Interviewer: A tryptophan stands out on a helix of our target, the molybdenum-pterin-binding protein MopA from Pseudomonadota.

The target sequence is MAMPRSTPPTAPRRAIRPRVYLEPDASVGPGKIDLLRRIDATRSISAAARSMGMSYKRAWQLVDALNRDIGAPVVATATGGRGGGGASLTERGRALVDRYAALEDRLNAAAAPELASLQALVRRTR

The starting binder, a 71-residue minibinder, is NKKQELLRKIAQKLQREAWKEVAEEEKKMEEEKAKNGEKSDLTDEEMKKLFEKTTKKYRKKYEKIKRKVLQ

Predicted structure:
Amino acid sequence: MAMPRSTPPTAPRRAIRPRVYLEPDASVGPGKIDLLRRIDATRSISAAARSMGMSYKRAWQLVDALNRDIGAPVVATATGGRGGGGASLTERGRALVDRYAALEDRLNAAAAPELASLQALVRRTR
Amino acid sequence: NKKQELLRKIAQKLQREAWKEVAEEEKKMEEEKAKNGEKSDLTDEEMKKLFEKTTKKYRKKYEKIKRKVLQ
Repeated sequence: MAMPRSTPPTAPRRAIRPRVYLEPDASVGPGKIDLLRRIDATRSISAAARSMGMSYKRAWQLVDALNRDIGAPVVATATGGRGGGGASLTERGRALVDRYAALEDRLNAAAAPELASLQALVRRTR
Repeated sequence: NKKQELLRKIAQKLQREAWKEVAEEEKKMEEEKAKNGEKSDLTDEEMKKLFEKTTKKYRKKYEKIKRKVLQ
């Protein structure tokens, strides 16, 4: 008896996971948002990367890209708390995650009929 | 209050500078590796050490500024 994994380690996947382009040059997609959520949950960029099967360098590059795109840091490490490791979302990073989630929820709700229509194609034989 | 808002703006600026410094140093180290005929990408351990070093530097810098502002 082969059983798929029954418990995902992160939030459930949504059918529509948008990549959003914002002026002047920002690009925010589900991969970057998932990384921010994992940083929030683990308080560590290293632990977040590990939980997502992602190299530390790749995780760092994604956060750096978000910082540049948003024009402000979305992750705080240098100015908070005591020394050592630890990472947290900034106020701007929290807002980004929350507003992206709201957008994602609304898009999935609005497109439910079209999603059902697409789903009907997946199980066709021949 | 004005002091808290000033510190928030300073923290944001220093955080941007810290991220920029890591990115610049990463490129410099990768260029040096390429000149030596090595694989240019930094390893995860190298990147982690670079980030930790830079974070510590900027945390100390912020603490000095914070003390001056709160005087």

What surrounds that tryptophan?

Designer: The target's W60 has Y56 and K57 nearby on its helix, and the site extends across P73 to T79. Every structure and outcome here is a model's prediction, with no binding measured. Mutations are always in the binder, and the residues they touch are the target's.

Interviewer: Take D to A at position 44, T to V at 55 and Y to D at 58. The aspartate hydrogen-bonds to the backbone of Y56 and K57, the threonine lies against T77 and A78, and the tyrosine grazes A78.

Designer: The variant ranks lower than the start, with no reliable placement on the target. Lost hydrogen bonding may contribute, but the mutations can't be separated.

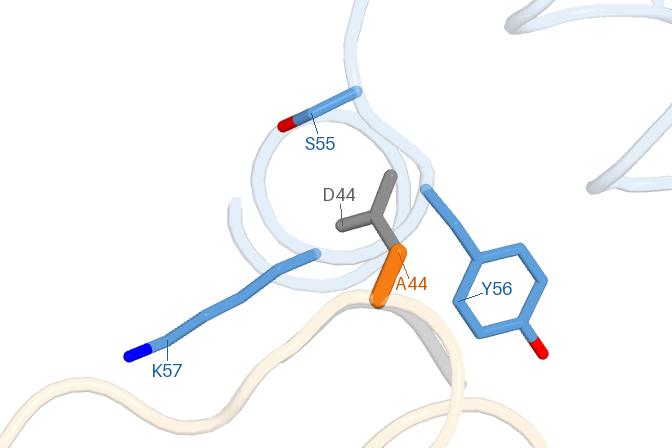
D to A at position 44 near the target's S55, Y56 and K57, overlaid on the earlier pose, with old side chain gray, new orange and target blue. Each close-up shows one of several predicted models, with close polar atoms joined by dashes; some don't hold up in repeat predictions, and the text doesn't count them.

Interviewer: What about A to I at position 18, A to L at 23 and Y to E at 62? The originals brush A78, rest on W60 and meet T79, respectively.

Designer: Predicted affinity decreases, and the binding mode is uncertain. Leucine might crowd W60 where alanine fits.

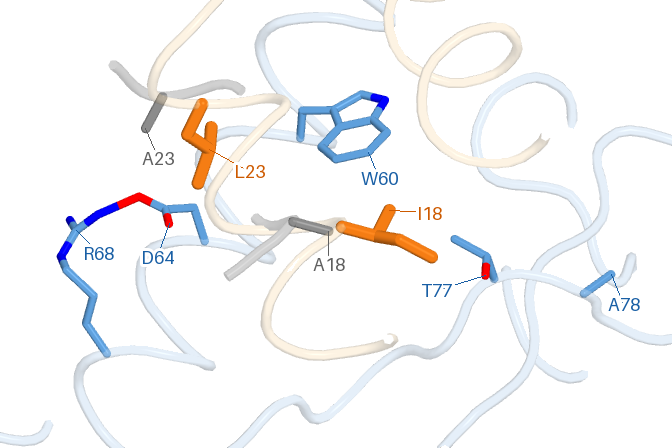
A to L at position 23 and A to I at 18, with the target's W60, T77 and A78.

Interviewer: Consider Q to L at position 15, W to I at 19 and D to E at 41. The glutamine hydrogen-bonds to T77, the tryptophan contacts W60, V63, D64 and V75, and the aspartate forms a salt bridge with K57.

Designer: The calculation strongly disfavors it and settles on no arrangement. Leucine's side chain cannot hydrogen-bond, and isoleucine probably covers less surface than tryptophan.

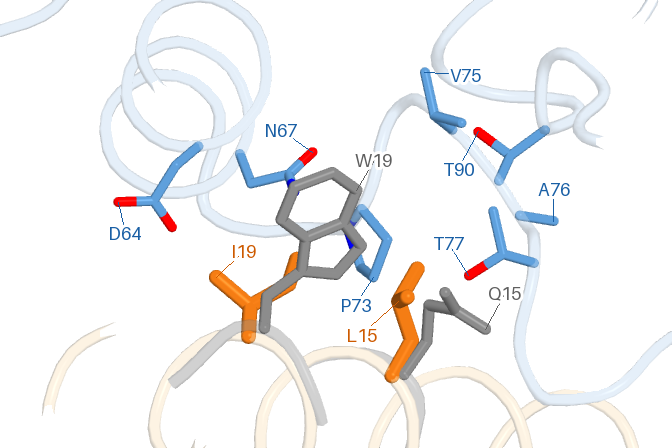
Q to L at position 15 and W to I at 19, overlaid on the earlier pose near the target's P73, V75 and T77.

Interviewer: And A to D at position 11, V to L at 22 and F to G at 51? The alanine meets T79, the valine W60, and the phenylalanine I45, Y56, W60 and T77.

Designer: That scores below the start, without a trustworthy complex. Glycine plausibly leaves a hydrophobic gap and loosens the binder's second helix.

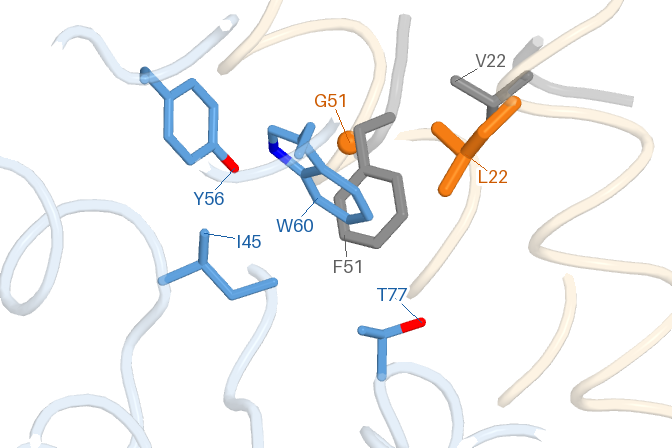
F to G at position 51 and V to L at 22, with the target's I45, Y56, W60 and T77.

Interviewer: Suppose we make Q to N at position 15, R to Y at 59 and E to P at 63. The glutamine bonds to T77, the arginine's backbone bonds to A78, and the glutamate has no lasting contact.

Designer: These are expected to reduce affinity, and the docking is unresolved. Asparagine may fall short of T77, while proline could disrupt the helix.

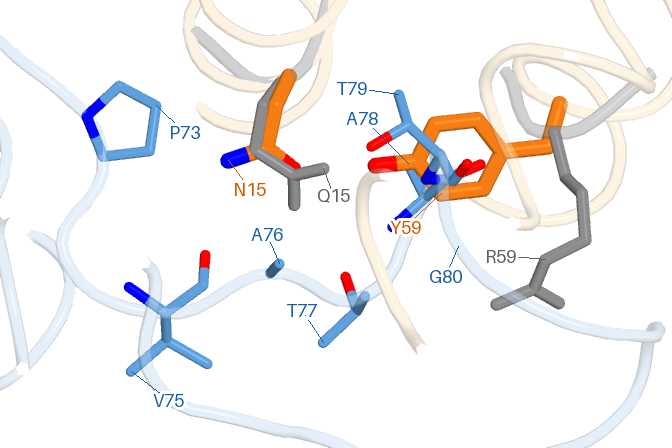
Q to N at position 15 and R to Y at 59, overlaid on the earlier pose near the target's T77 and A78.

Interviewer: How about R to Q at position 16, E to D at 30 and K to N at 48? The originals lie on P73, pair with K57 and lean on Y56.

Designer: It ranks lower, with no dependable pose. Each replacement is shorter, so lost reach is a possible cause.

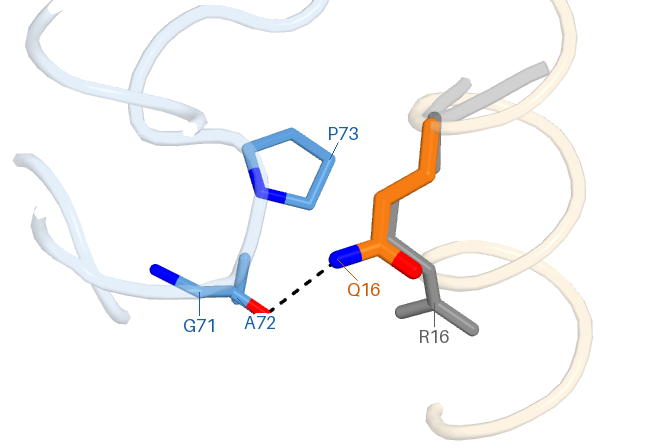
R to Q at position 16, beside the target's G71, A72 and P73.

Interviewer: Take Q to M at position 4, V to S at 22 and R to K at 67. Only the valine has a steady contact, with W60.

Designer: Predicted affinity increases, making this the running best. Serine still meets W60, and the other two stay off the interface. The binder's W19 gains I45 but loses D64, and its E26 loses a salt bridge to K57. A smaller neighbor may let W19 resettle, though no mutation is isolated.

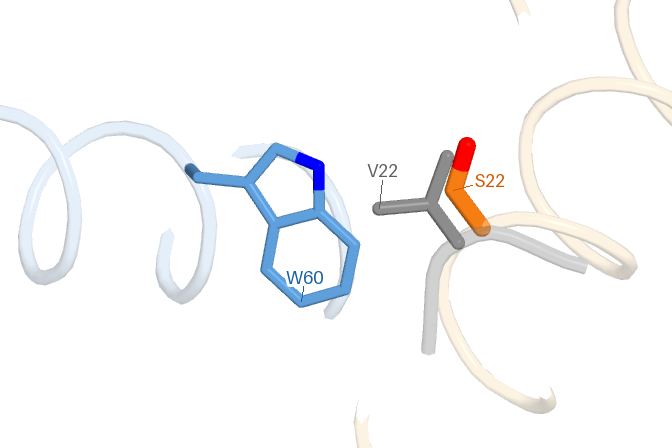
V to S at position 22, beside the target's W60.

Interviewer: From there, consider L to W at position 14, A to V at 23 and D to E at 44. The leucine skims T79, the alanine rests on W60, and the aspartate bonds to the backbone of Y56 and K57.

Designer: This scores far below the running best and finds no convincing fit. All three add bulk, so crowding is conceivable.

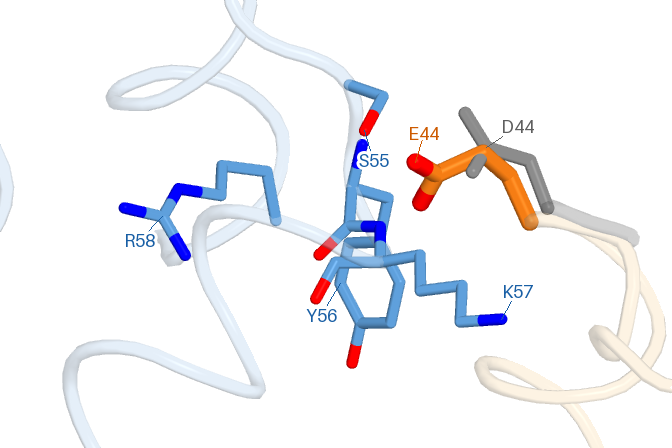
D to E at position 44, overlaid on the earlier pose near the target's S55, Y56 and K57.

Interviewer: What about E to L at position 30, L to Y at 42 and M to F at 47? The glutamate pairs with K57, the leucine grazes it, and the methionine nestles against Y56, K57 and W60.

Designer: The calculation disfavors them, leaving the placement unclear. Leucine cannot form the salt bridge, and a rigid ring may fit less well than flexible methionine.

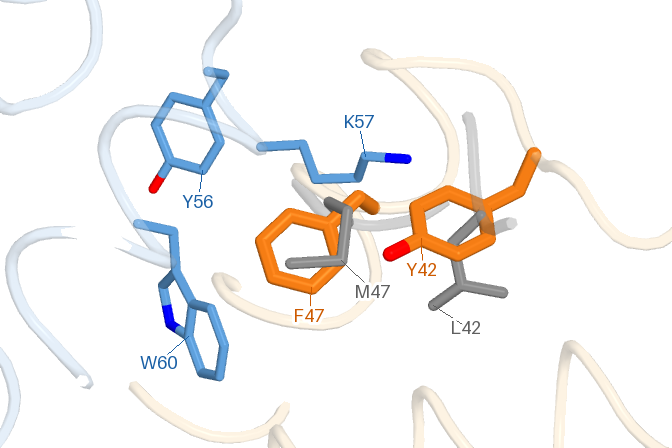
M to F at position 47 and L to Y at 42, with the target's Y56, K57 and W60.

Interviewer: And I to V at position 10, A to I at 18 and R to T at 59? Only the arginine is engaged, now bonding to T77's backbone and lying on A78.

Designer: The variant ranks far higher and becomes the running best. The new isoleucine packs against T77, the threonine just brushes T79, and the valine stays clear. The binder's W19 adds D64 and P73, and its E26 hydrogen-bonds to Q61, while its A11, Q15 and F51 lose touch with T79, A78 and I45, respectively. Extra hydrophobic packing may help, but the same isoleucine appeared in a disfavored variant, so context matters.

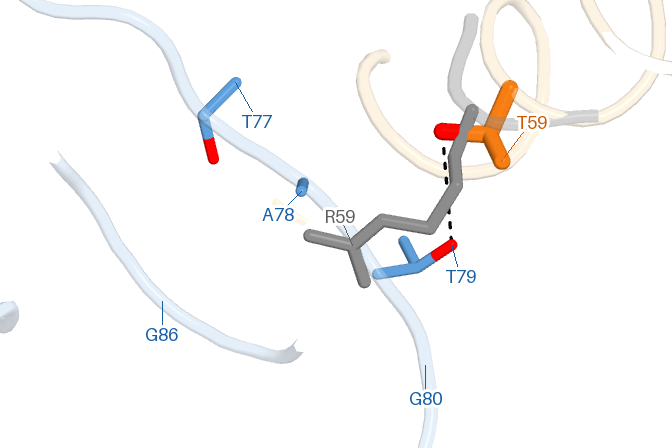
R to T at position 59, near the target's T77, A78 and T79.

Interviewer: Suppose we make E to A at position 31, K to D at 39 and K to A at 64. None has a persistent target contact.

Designer: Predicted affinity is essentially unchanged, so they aren't kept. The replacements also stay off the target, which probably explains it.

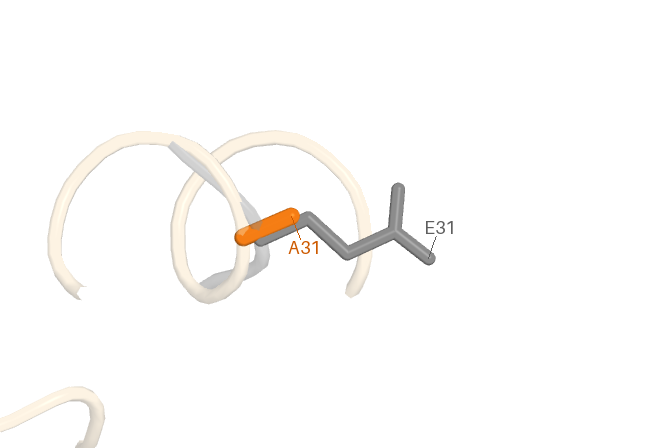
E to A at position 31, with no target residue close enough to draw.

Interviewer: Take W to Y at position 19, S to K at 22 and F to M at 51. All three touch W60. The tryptophan also bonds to V75's backbone, and the phenylalanine reaches T77.

Designer: They are expected to reduce affinity sharply, and no clear complex emerges. Tyrosine may not reproduce tryptophan's packing and hydrogen bond, and lysine could crowd W60.

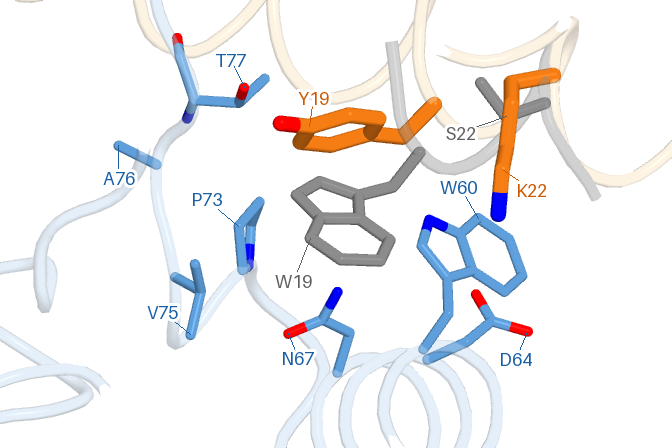
W to Y at position 19 and S to K at 22, overlaid on the earlier pose near the target's W60 and V75.

Interviewer: How about I to A at position 18, L to F at 42 and K to R at 48? The isoleucine covers T77, the leucine's backbone bonds to K57, and the lysine lies along Y56.

Designer: That ranks far lower, its position on the target uncertain. Giving up the packing on T77 is one candidate cause.

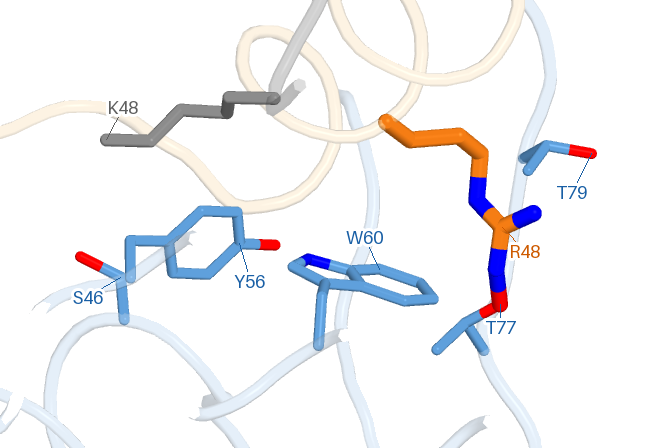
K to R at position 48, with the target's S46, Y56 and W60.

Interviewer: Consider Q to L at position 15, E to S at 26 and T to P at 55. The glutamine bonds to T77's backbone, the glutamate to Q61, and the threonine contacts T77 and A78.

Designer: Predicted affinity decreases steeply, with no credible docking. Leucine again forfeits a hydrogen bond, and proline probably distorts the helix.

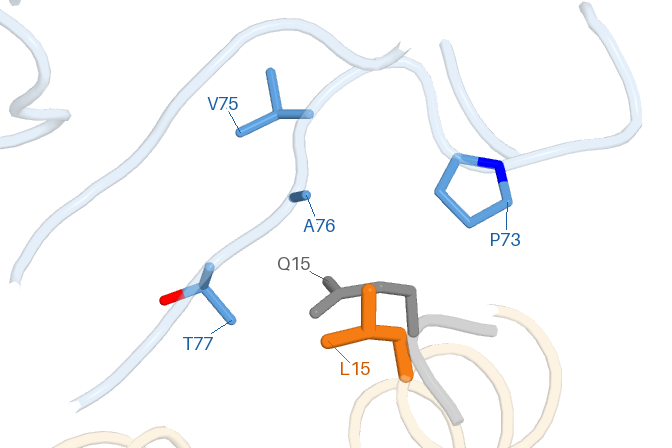
Q to L at position 15, overlaid on the earlier pose near the target's P73, A76 and T77.

Interviewer: And A to L at position 23, E to L at 30 and M to L at 47? The alanine skims W60 and D64, the glutamate pairs with K57, and the methionine contacts Y56, K57 and W60.

Designer: It scores far below the running best, and the model cannot place it reliably. Crowding at 23 and the missing charge at 30 would both fit the earlier variants.

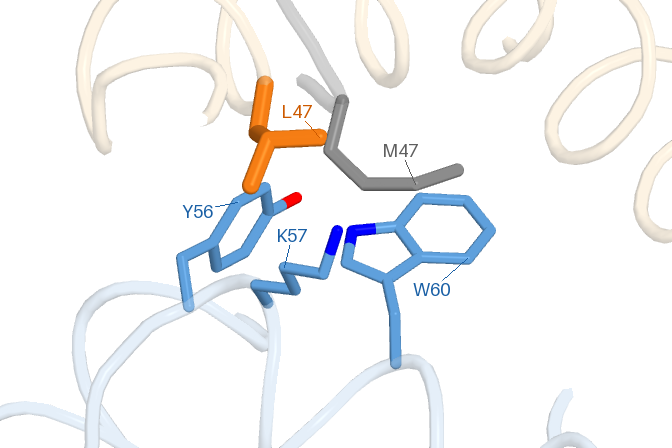
M to L at position 47, with the target's Y56, K57 and W60.

Interviewer: What about S to E at position 22, L to V at 42 and D to L at 44? The serine touches W60, the leucine's backbone bonds to K57, and the aspartate to the backbone of Y56 and K57.

Designer: This is heavily disfavored by the calculation and lacks a settled binding mode. A long charged residue may sit poorly against W60, and leucine offers the target's backbone no polar partner.

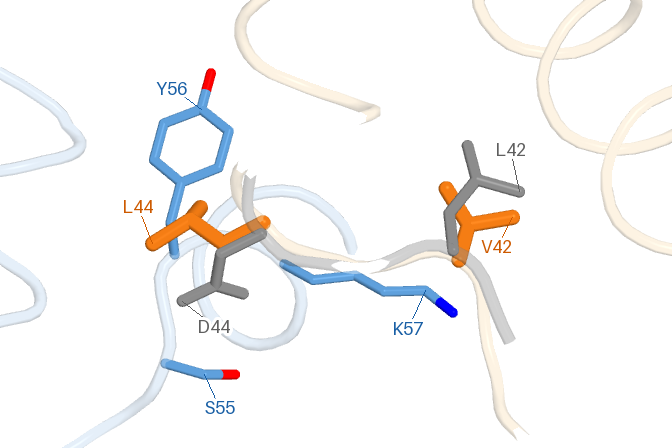
D to L at position 44 and L to V at 42, overlaid on the earlier pose near the target's S55, Y56 and K57.

Interviewer: Take E to M at position 26, D to E at 41 and D to Q at 44. The originals bond to Q61, form a salt bridge with K57, and bond to the backbone of Y56 and K57.

Designer: It ranks about level, so the running best stands. Methionine packs on W60, as does the binder's A23. Glutamate touches K57 without the salt bridge, and glutamine rests on Y56 without the hydrogen bonds. New packing may offset those losses, so the aspartate at 44 isn't indispensable.

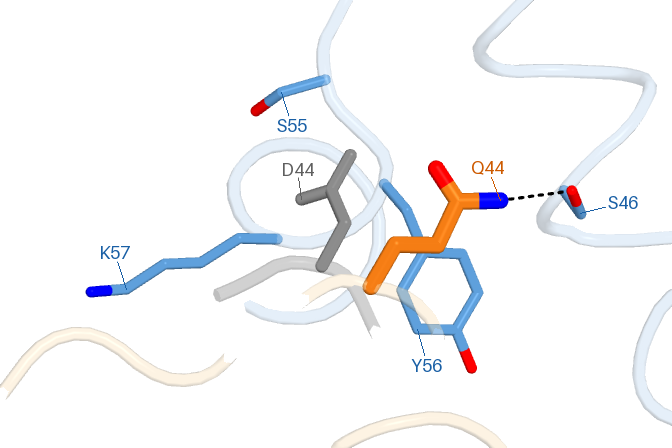
D to Q at position 44, with the target's S55, Y56 and K57.

Interviewer: Consider L to V at position 14, K to R at 28 and F to M at 51. Only the phenylalanine is in steady contact, with W60 and T77.

Designer: The variant scores about the same and isn't kept. Methionine preserves both contacts. The binder's T55 gains a hydrogen bond to T77, while its S22 leaves W60 and its E26 leaves Q61. Methionine seems adequate here, which points toward positions 19 and 22 for the earlier drop involving it.

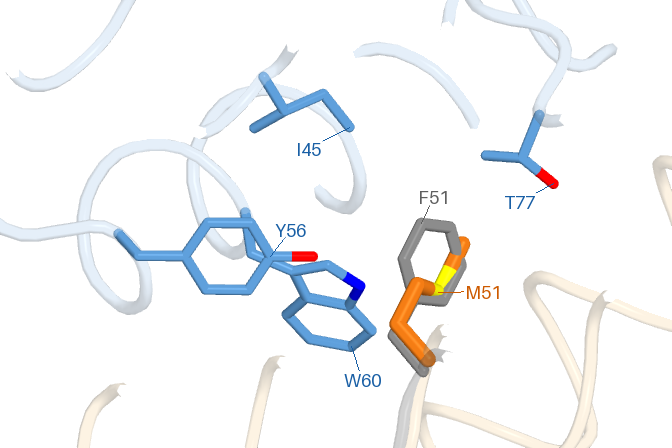
F to M at position 51, with the target's I45, Y56, W60 and T77.

Interviewer: Which design is best overall?

Designer: The one carrying Q to M at position 4, I to V at 10, A to I at 18, V to S at 22, R to T at 59 and R to K at 67. It ranks far above the start, with a confidently predicted interface.

Its sequence is NKKMELLRKVAQKLQREIWKESAEEEKKMEEEKAKNGEKSDLTDEEMKKLFEKTTKKYTKKYEKIKKKVLQ

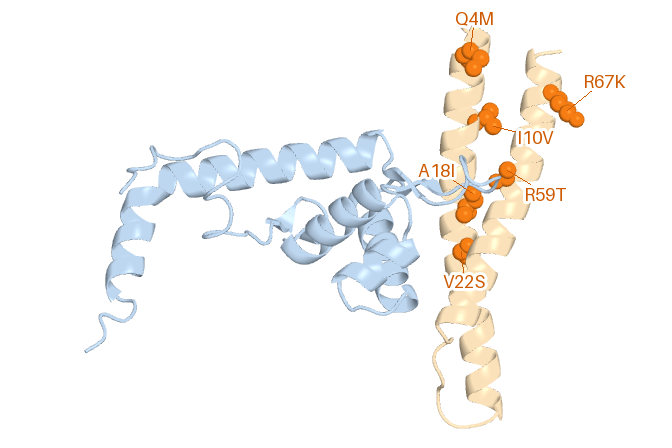
The final complex, with target pale blue, binder pale orange and side chains that differ from the start as orange spheres.

Interviewer: What does this target want from a binder?

Designer: The predictions favor hydrophobic packing around the target's W60: tryptophan at binder position 19, methionine at 47, and phenylalanine or methionine at 51, with small residues at 22 and 23. For the target's T77, they favor isoleucine at 18, threonine at 55 and a hydrogen-bonding glutamine at 15. Near the target's Y56 and K57, they favor acidic residues at 30 and 41, leucine at 42, lysine at 48, and aspartate or glutamine at 44.

They disfavor variants that shrink the binder's W19, add bulk at 23, or put proline or glycine in its second helix. Since the mutations always come in groups, each single-position preference remains an inference.